The target is 5-hydroxyisourate hydrolase from Actinocorallia.

Target sequence: MSITIKVVDTVQGRPARDIPARLDAYDGTTWGPVGEDVTDAAGRIAFDAPGDGPFRARLGVGQYFRSAFPEVQVIFDPAAGRSLHVHIAPHAYSAAVVAE

Starting nanobody, numbered sequentially like the target: QVQLQESGGGLVQAGGSLRLSCAASGITFRNNFLAWYRQTPGKQRERIAIIVPSGNTKYVDSVKGRFTISRDDAKNTMYLQMNSLIPEDTAVYYCNLLNWNRFSYEDFWGRGTQVTVSS

Predicted complex (target, then binder):
Amino acid sequence: MSITIKVVDTVQGRPARDIPARLDAYDGTTWGPVGEDVTDAAGRIAFDAPGDGPFRARLGVGQYFRSAFPEVQVIFDPAAGRSLHVHIAPHAYSAAVVAE
Amino acid sequence: QVQLQESGGGLVQAGGSLRLSCAASGITFRNNFLAWYRQTPGKQRERIAIIVPSGNTKYVDSVKGRFTISRDDAKNTMYLQMNSLIPEDTAVYYCNLLNWNRFSYEDFWGRGTQVTVSS
């Protein structure tokens, strides 16, 4: 089972490549690491993430924009979907969880 | 004081190989994202290879299969093995370290090392 992340640069209208990311999973007591990766040329990462979460995605968007958001964190329930879509701009972002 | 120092650049004939090294003082590589960039005159620096703390790597298409990034956190050193070099690989190569903590991040850069590939 996988968790996918897609990051889009809304200023240029293109995928945001080379965004570093960490994914954590909550075990009922603490957050444990699932993996680390960087977004590809399509702005995507896939993690092998078994289990029911919740998950926490940590995105180093400051690597892409020198802005007010050095990091974006999104906690989400995989029952709602296993794809996380994040749109970024220097002073704003949005995140959506989608069913695949 | 954080300092990154590249070494191993130079002149090489097409088809040849070079190995670049990057050593750090004032900061450790463990738990940090590391990358190699390159720059030709008049162009922006290009990220060509990344290695994450867990060891996973990514490459731009133009170097994939020819270049290999690696890290030795015990020696606080990163490497770029460059094989099957072509004249288009001629550039200044930069070591990059991203120190990514919970509230901020800091980029650190080396001074660069010249690689020249002759035909």

Nothing here was measured: all structures and effects on binding are predictions.

The first step combined F33W in CDR1 with D107E in CDR3, and was predicted to improve on the starting design. F33 had rested against target P20, R22 and V38; the larger indole kept these contacts and reached E36 and D37, a plausible source of the gain. Binder position 107 exchanged a salt bridge with target R66 for a hydrogen bond to Q63. Elsewhere, binder N31 lost its backbone hydrogen bond to target R22, and V52 eased away from target E36. This variant became the baseline, the design on which further mutations were made.

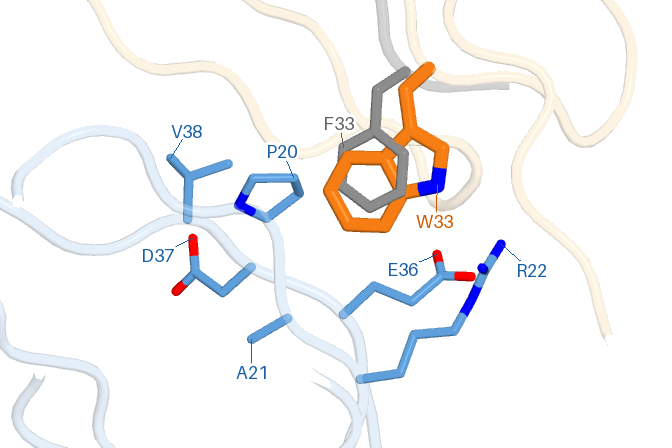
F33W beside target P20, R22, E36, D37 and V38, with the old side chain gray, the new one orange and the target blue. Only one of the repeated predictions is pictured each time, with dashes for its possible hydrogen bonds; the discussion ignores those that don't recur across predictions.

With N101D, Y105S and E107H, all in CDR3, predicted binding came out about equal to the baseline. D101 lost a backbone hydrogen bond to target R58. Y105 had lain against target G60, G62 and P70 and hydrogen-bonded to the backbone of G60, G62 and Q63, whereas serine only grazed Q63. H107 packed against Q63 instead of hydrogen-bonding to it. Binder V52 regained target E36, but K58 and L98 lost contacts, so the interface does not explain the tie. The baseline was kept.

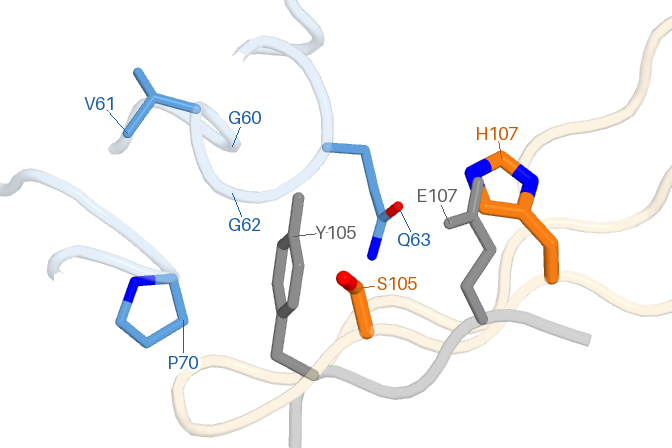
Y105S and E107H near target G60, G62, Q63 and P70.

Pairing K58R in CDR2 with E107H lowered predicted binding, and the variant could not be placed reliably on the target. Binder K58 had formed a salt bridge with target D37, packed against V38 and hydrogen-bonded to its backbone. Arginine keeps the charge, but its broad guanidinium may fit this site poorly. The loss of E107's bond to target Q63 could also have mattered.

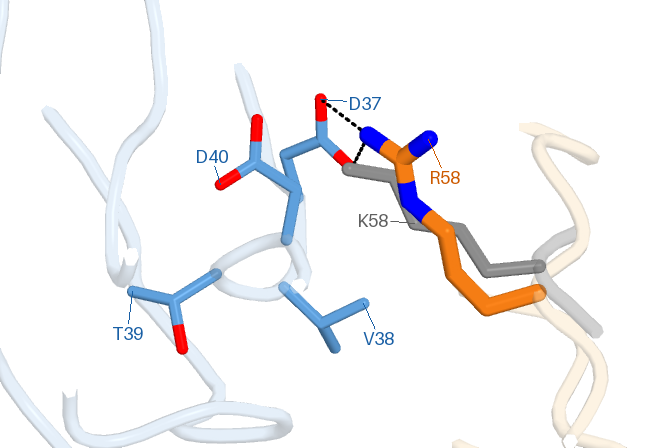
K58R beside target D37, V38, T39 and D40.

The calculations indicated that P53G in CDR2, with W100R and R102G in CDR3, strongly disfavored complex formation, leaving no dependable pose. W100 had spread over target P20, A21, R22, R58, L59, G60 and E71, with hydrogen bonds to R22 and E71. Arginine there would replace a broad ring with a positive charge beside two target arginines. The glycines also removed P53's packing against target E36 and R102's slight contact with R58, and may have loosened both loops.

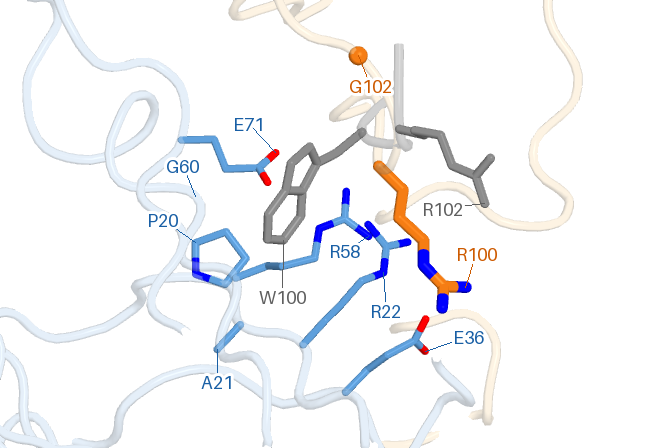
W100R and R102G, overlaid on the baseline pose, near target P20, R22, R58 and E71.

Relative to the baseline, W100T with Y105G was predicted to be far worse, and no convincing complex emerged. Both CDR3 rings were removed at once. Threonine is probably too short to span the target surface from P20 to E71, and glycine has no side chain to lay against G62 and P70.

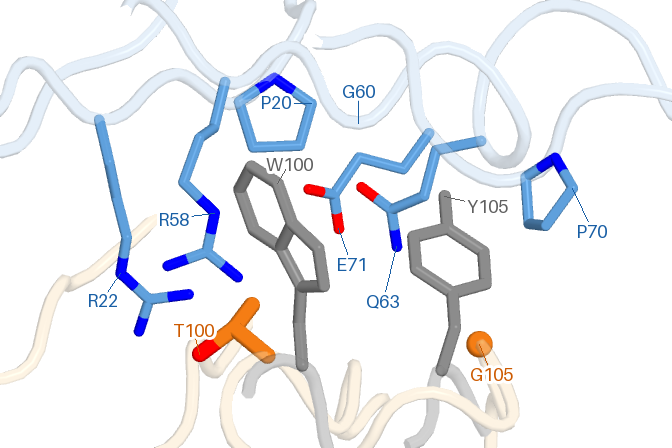
W100T and Y105G, overlaid on the baseline pose, near target P20, R22, G60, P70 and E71.

With W33N and Y105M, predicted binding was much weaker and the pose uncertain. A small polar amide would cover little of target P20 and V38, where W33 had rested. Methionine is hydrophobic but lacks the hydroxyl that tyrosine could offer the target backbone around G62.

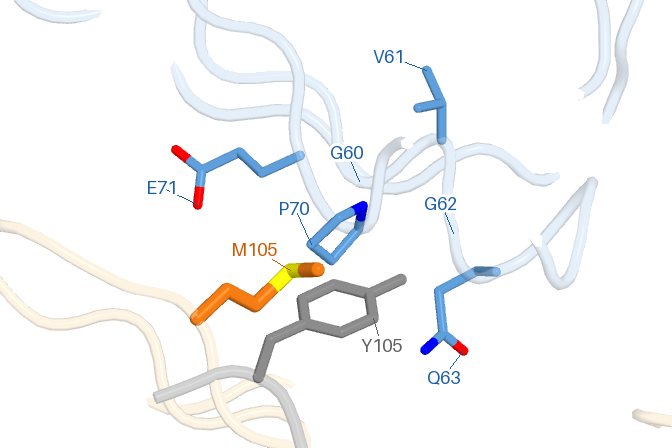
Y105M near target G60, G62, Q63 and P70.

In CDR2, V52H and K58Y together sharply lowered predicted binding, with no reliable placement. V52 had only brushed target E36, D37 and V38, so it had little to lose, although histidine might crowd them. Tyrosine at binder position 58 could not reproduce the salt bridge to target D37.

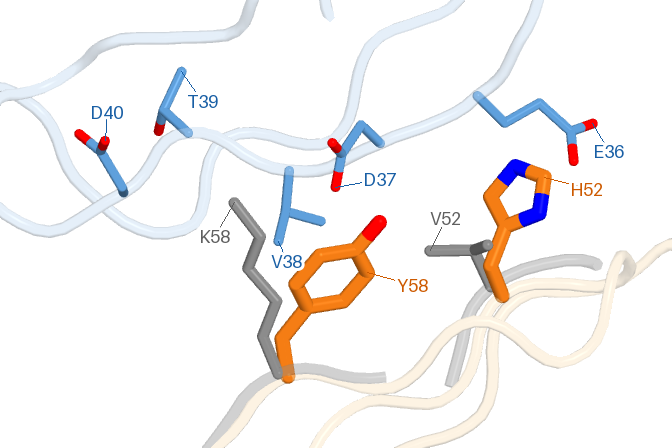
V52H and K58Y, overlaid on the baseline pose, near target E36, D37 and V38.

According to the calculations, K58L, W100Q and Y105N strongly disfavored the complex, which had no trustworthy pose. Leucine removed the charge facing target D37, while the amides replaced rings that had covered target P20, G60 and P70. Amides can hydrogen-bond but offer little packing surface. With three sites disturbed, the loss could not be apportioned.

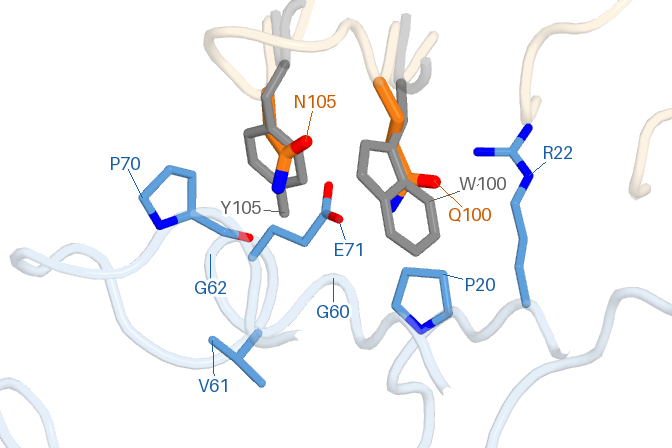
W100Q and Y105N, overlaid on the baseline pose, near target P20, R22, G60, G62 and P70.

Against the baseline, S54T in CDR2 with Y105H was predicted to be worse, and its pose was unresolved. S54 had made a backbone hydrogen bond to target E36, which a branched threonine might perturb. Histidine retained a ring at binder position 105, but a shorter one that may not reach the same target backbone groups.

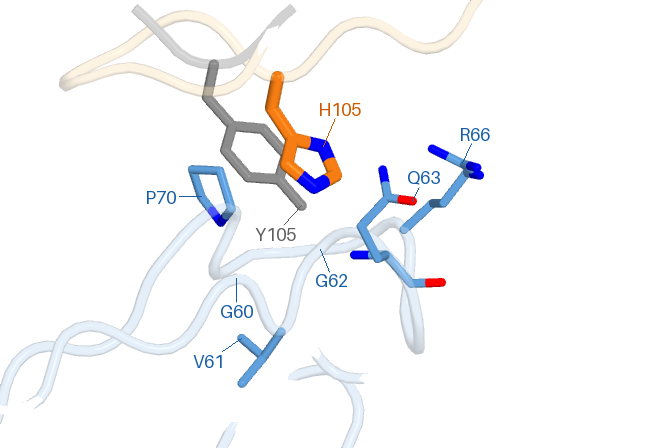
Y105H near target G60, G62, Q63 and P70.

With S54Q and the CDR3 mutation N96Q, computed binding came out far weaker, again without a credible pose. N96 had scarcely touched target Q63, and S54's link to target E36 was a backbone hydrogen bond. These contacts hardly account for so large a loss; the longer side chains may have altered the loops.

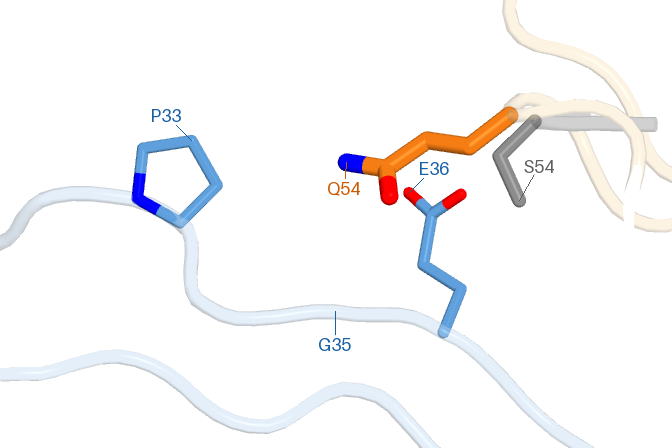
S54Q near target P33, G35 and E36.

The next step, V52I with R102W, lowered predicted binding. Isoleucine packed against target E36, which valine had only skimmed, and tryptophan settled against target R56 in place of arginine's slight contact with R58. The contacts do not explain the decline, but they show that added packing need not improve a design.

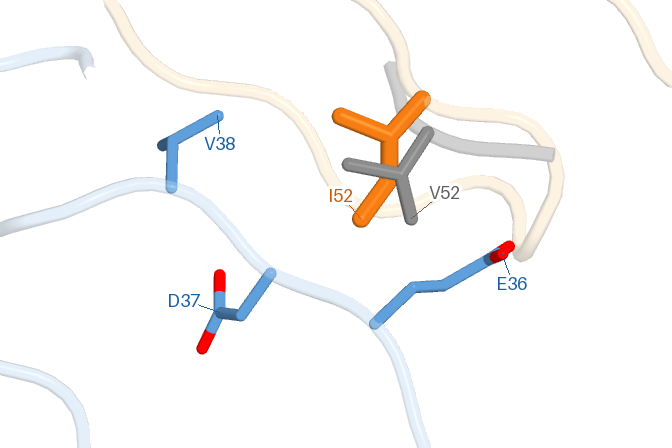
V52I beside target E36, D37 and V38.

The calculations indicated that K58E with L98A in CDR3 strongly disfavored association, and gave no dependable structure for the complex. Glutamate reversed the charge facing target D37, probably turning attraction into repulsion. Alanine also removed most of the side chain that had packed against target Q63.

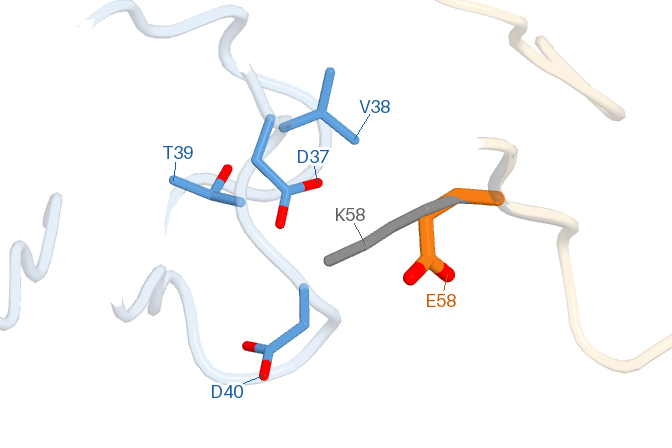
K58E, overlaid on the baseline pose, near target D37, V38, T39 and D40.

Compared with the baseline, P53N, L98K and W100A were together predicted to be far worse, with an uncertain pose. Alanine would leave the target surface around P20, R22 and G60 uncovered, probably the greatest cost. Asparagine replaced the rigid proline beside target E36, and lysine put a charge where leucine had packed against Q63.

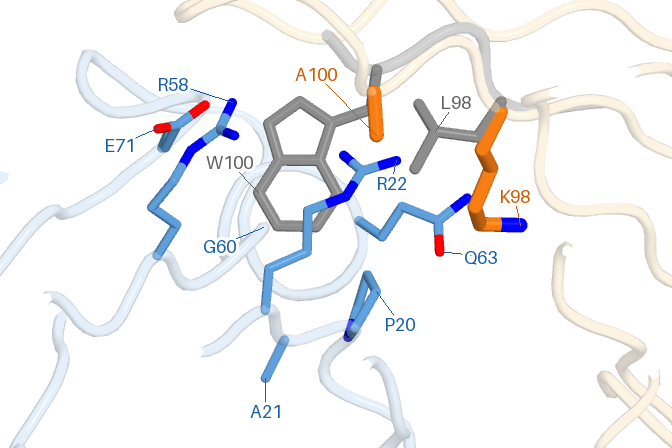
W100A and L98K, overlaid on the baseline pose, near target P20, R22, R58, Q63 and E71.

With W33R and Y105W, predicted binding was much weaker and no placement was convincing. Arginine at binder position 33 could in principle pair with target E36 or D37, but it would also sit beside R22 and lose the indole's fit against P20 and V38. Tryptophan at 105 added bulk while removing tyrosine's hydroxyl.

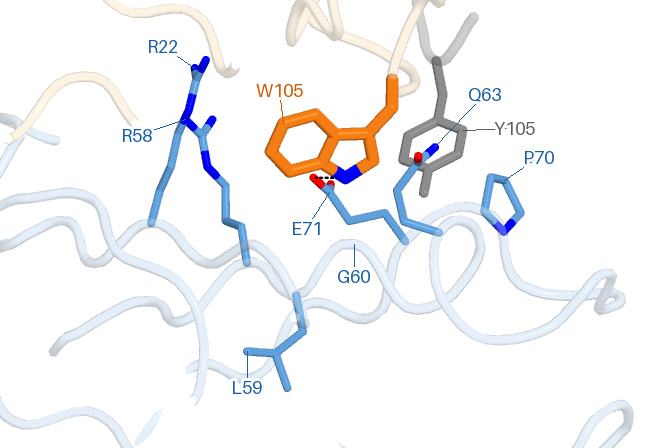
Y105W near target R58, G60, Q63, P70 and E71.

Together, W33Y and N101D greatly lowered predicted binding and left the pose in doubt. N101 had made a backbone hydrogen bond to target R58, but D101 had been tolerated in the second step, albeit with different partners. Suspicion therefore fell on tyrosine, whose hydroxyl may suit the target patch around P20 and V38 poorly, given that both phenylalanine and tryptophan had fitted there.

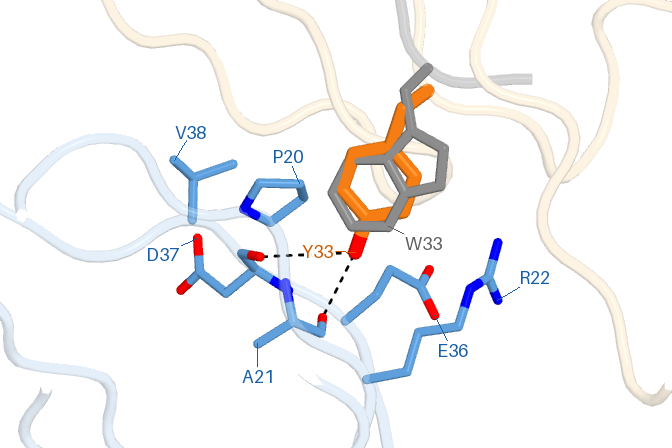
W33Y beside target P20, R22, E36, D37 and V38.

Our calculations indicated that P53D, Y105S and E107H strongly favored complex formation. The binder shifted on the target. Where P53 had packed against target E36, D53 formed a salt bridge with R22. S105 lay against target G60, hydrogen-bonded to its backbone and made a backbone-to-backbone bond with Q63. H107 left Q63 to pack against target D18 and hydrogen-bond to its backbone. In the binder framework, Y37 engaged target D18 and R45 made a backbone hydrogen bond to R17, while R47 released D18 and I50 left V38.

Y105S and E107H had given only a tie alongside N101D. This suggests that the new salt bridge helped to settle the shifted pose, although retaining N101 may also have contributed. The variant became the baseline.

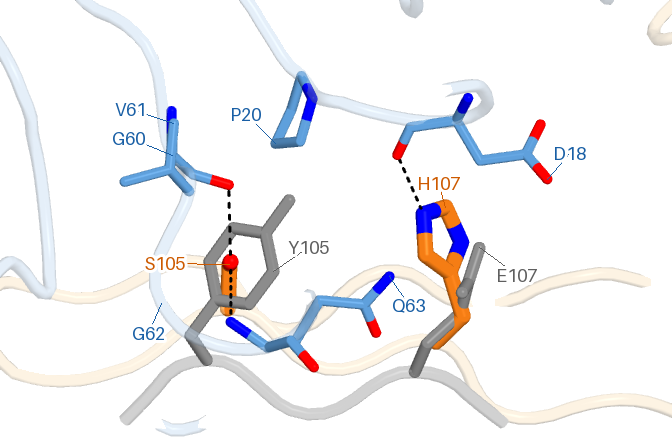
Y105S and E107H near target D18, P20, G60 and Q63, with the preceding binder overlaid on the variant's pose.

Relative to this baseline, W33Y, D53E and K58Y were predicted to be far worse, and yielded no reliable pose. Tyrosine again replaced the indole covering target P20 and V38. Glutamate kept the charge facing target R22 but lengthened its reach. K58Y removed a salt bridge to target D37 and a hydrogen bond to the backbone of A46. Both tyrosine mutations had appeared in earlier losses, so D53E could not be judged separately.

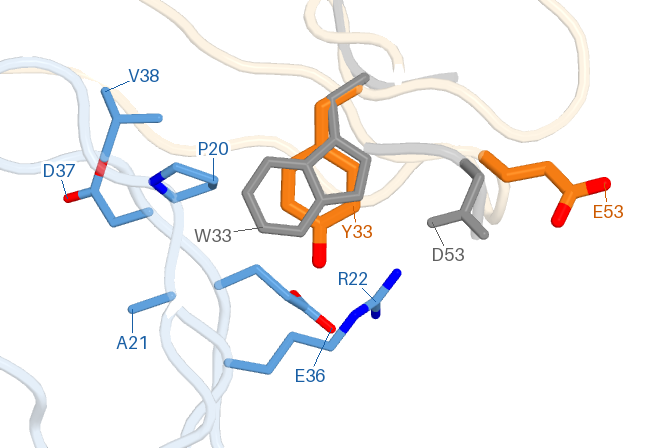
W33Y and D53E, overlaid on the baseline pose, near target P20, R22, E36 and V38.

With W100Y and F103L in CDR3, predicted binding came out far weaker than for the baseline. Tyrosine still packed against target P20 and G60, kept a hydrogen bond to E71 and added one to the G60 backbone, but no longer packed against A21, R22, R58, L59 or E71. Binder position 103 only grazed target P70 before and after. The indole's breadth therefore seemed to matter more than an extra hydrogen bond.

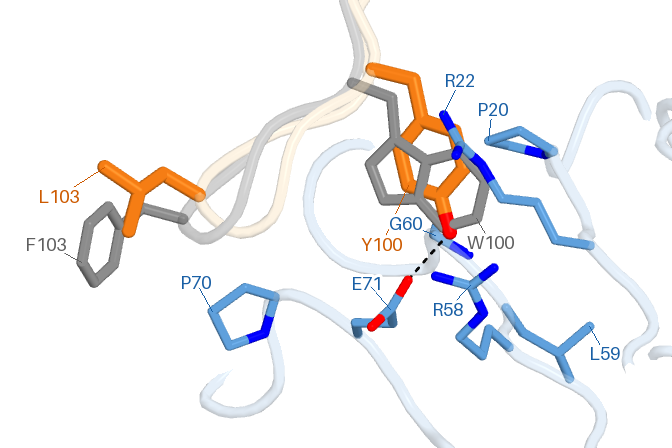
W100Y and F103L near target P20, R22, R58, G60, P70 and E71.

The best design overall carried F33W, P53D, Y105S and D107H relative to the start. It was predicted to bind far better than the starting nanobody, with moderate confidence in the modelled interface.

Final sequence: QVQLQESGGGLVQAGGSLRLSCAASGITFRNNWLAWYRQTPGKQRERIAIIVDSGNTKYVDSVKGRFTISRDDAKNTMYLQMNSLIPEDTAVYYCNLLNWNRFSSEHFWGRGTQVTVSS

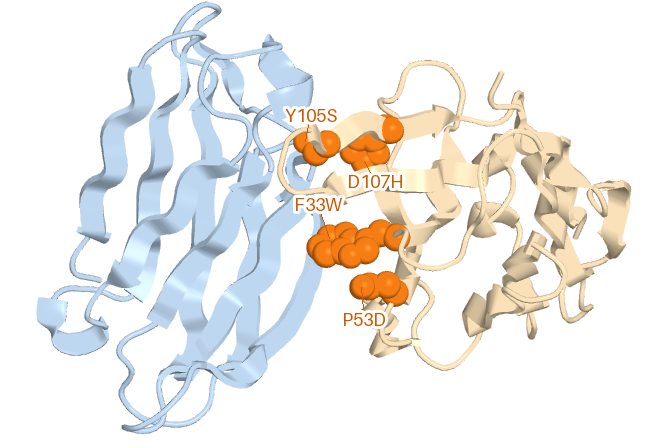
The final complex, with the target pale blue, the binder pale orange and side chains that differ from the start as orange spheres.

For this target, the predictions favored broad aromatic packing flanked by complementary charges. Binder W100 covered the target surface from P20 and R22 to G60 and E71, while W33 covered P20, R22, E36 and V38. Beside them, binder D53 supplied a short acidic partner for target R22, and K58 a positive charge for target D37, joined there by framework R47. In the shifted pose, a small serine at binder position 105 suited the target backbone at G60 and Q63, while H107 and framework Y37 packed against and hydrogen-bonded to target D18.

The predictions argued against replacing W100 or K58, even with similar residues, and against asparagine, arginine or tyrosine at binder position 33. Larger side chains at 52 and 54 also appeared only in poorer designs. Because every step combined mutations, these preferences are inferences, and the pairing of S105 with H107 showed how much a mutation's predicted value can depend on the rest of the binder.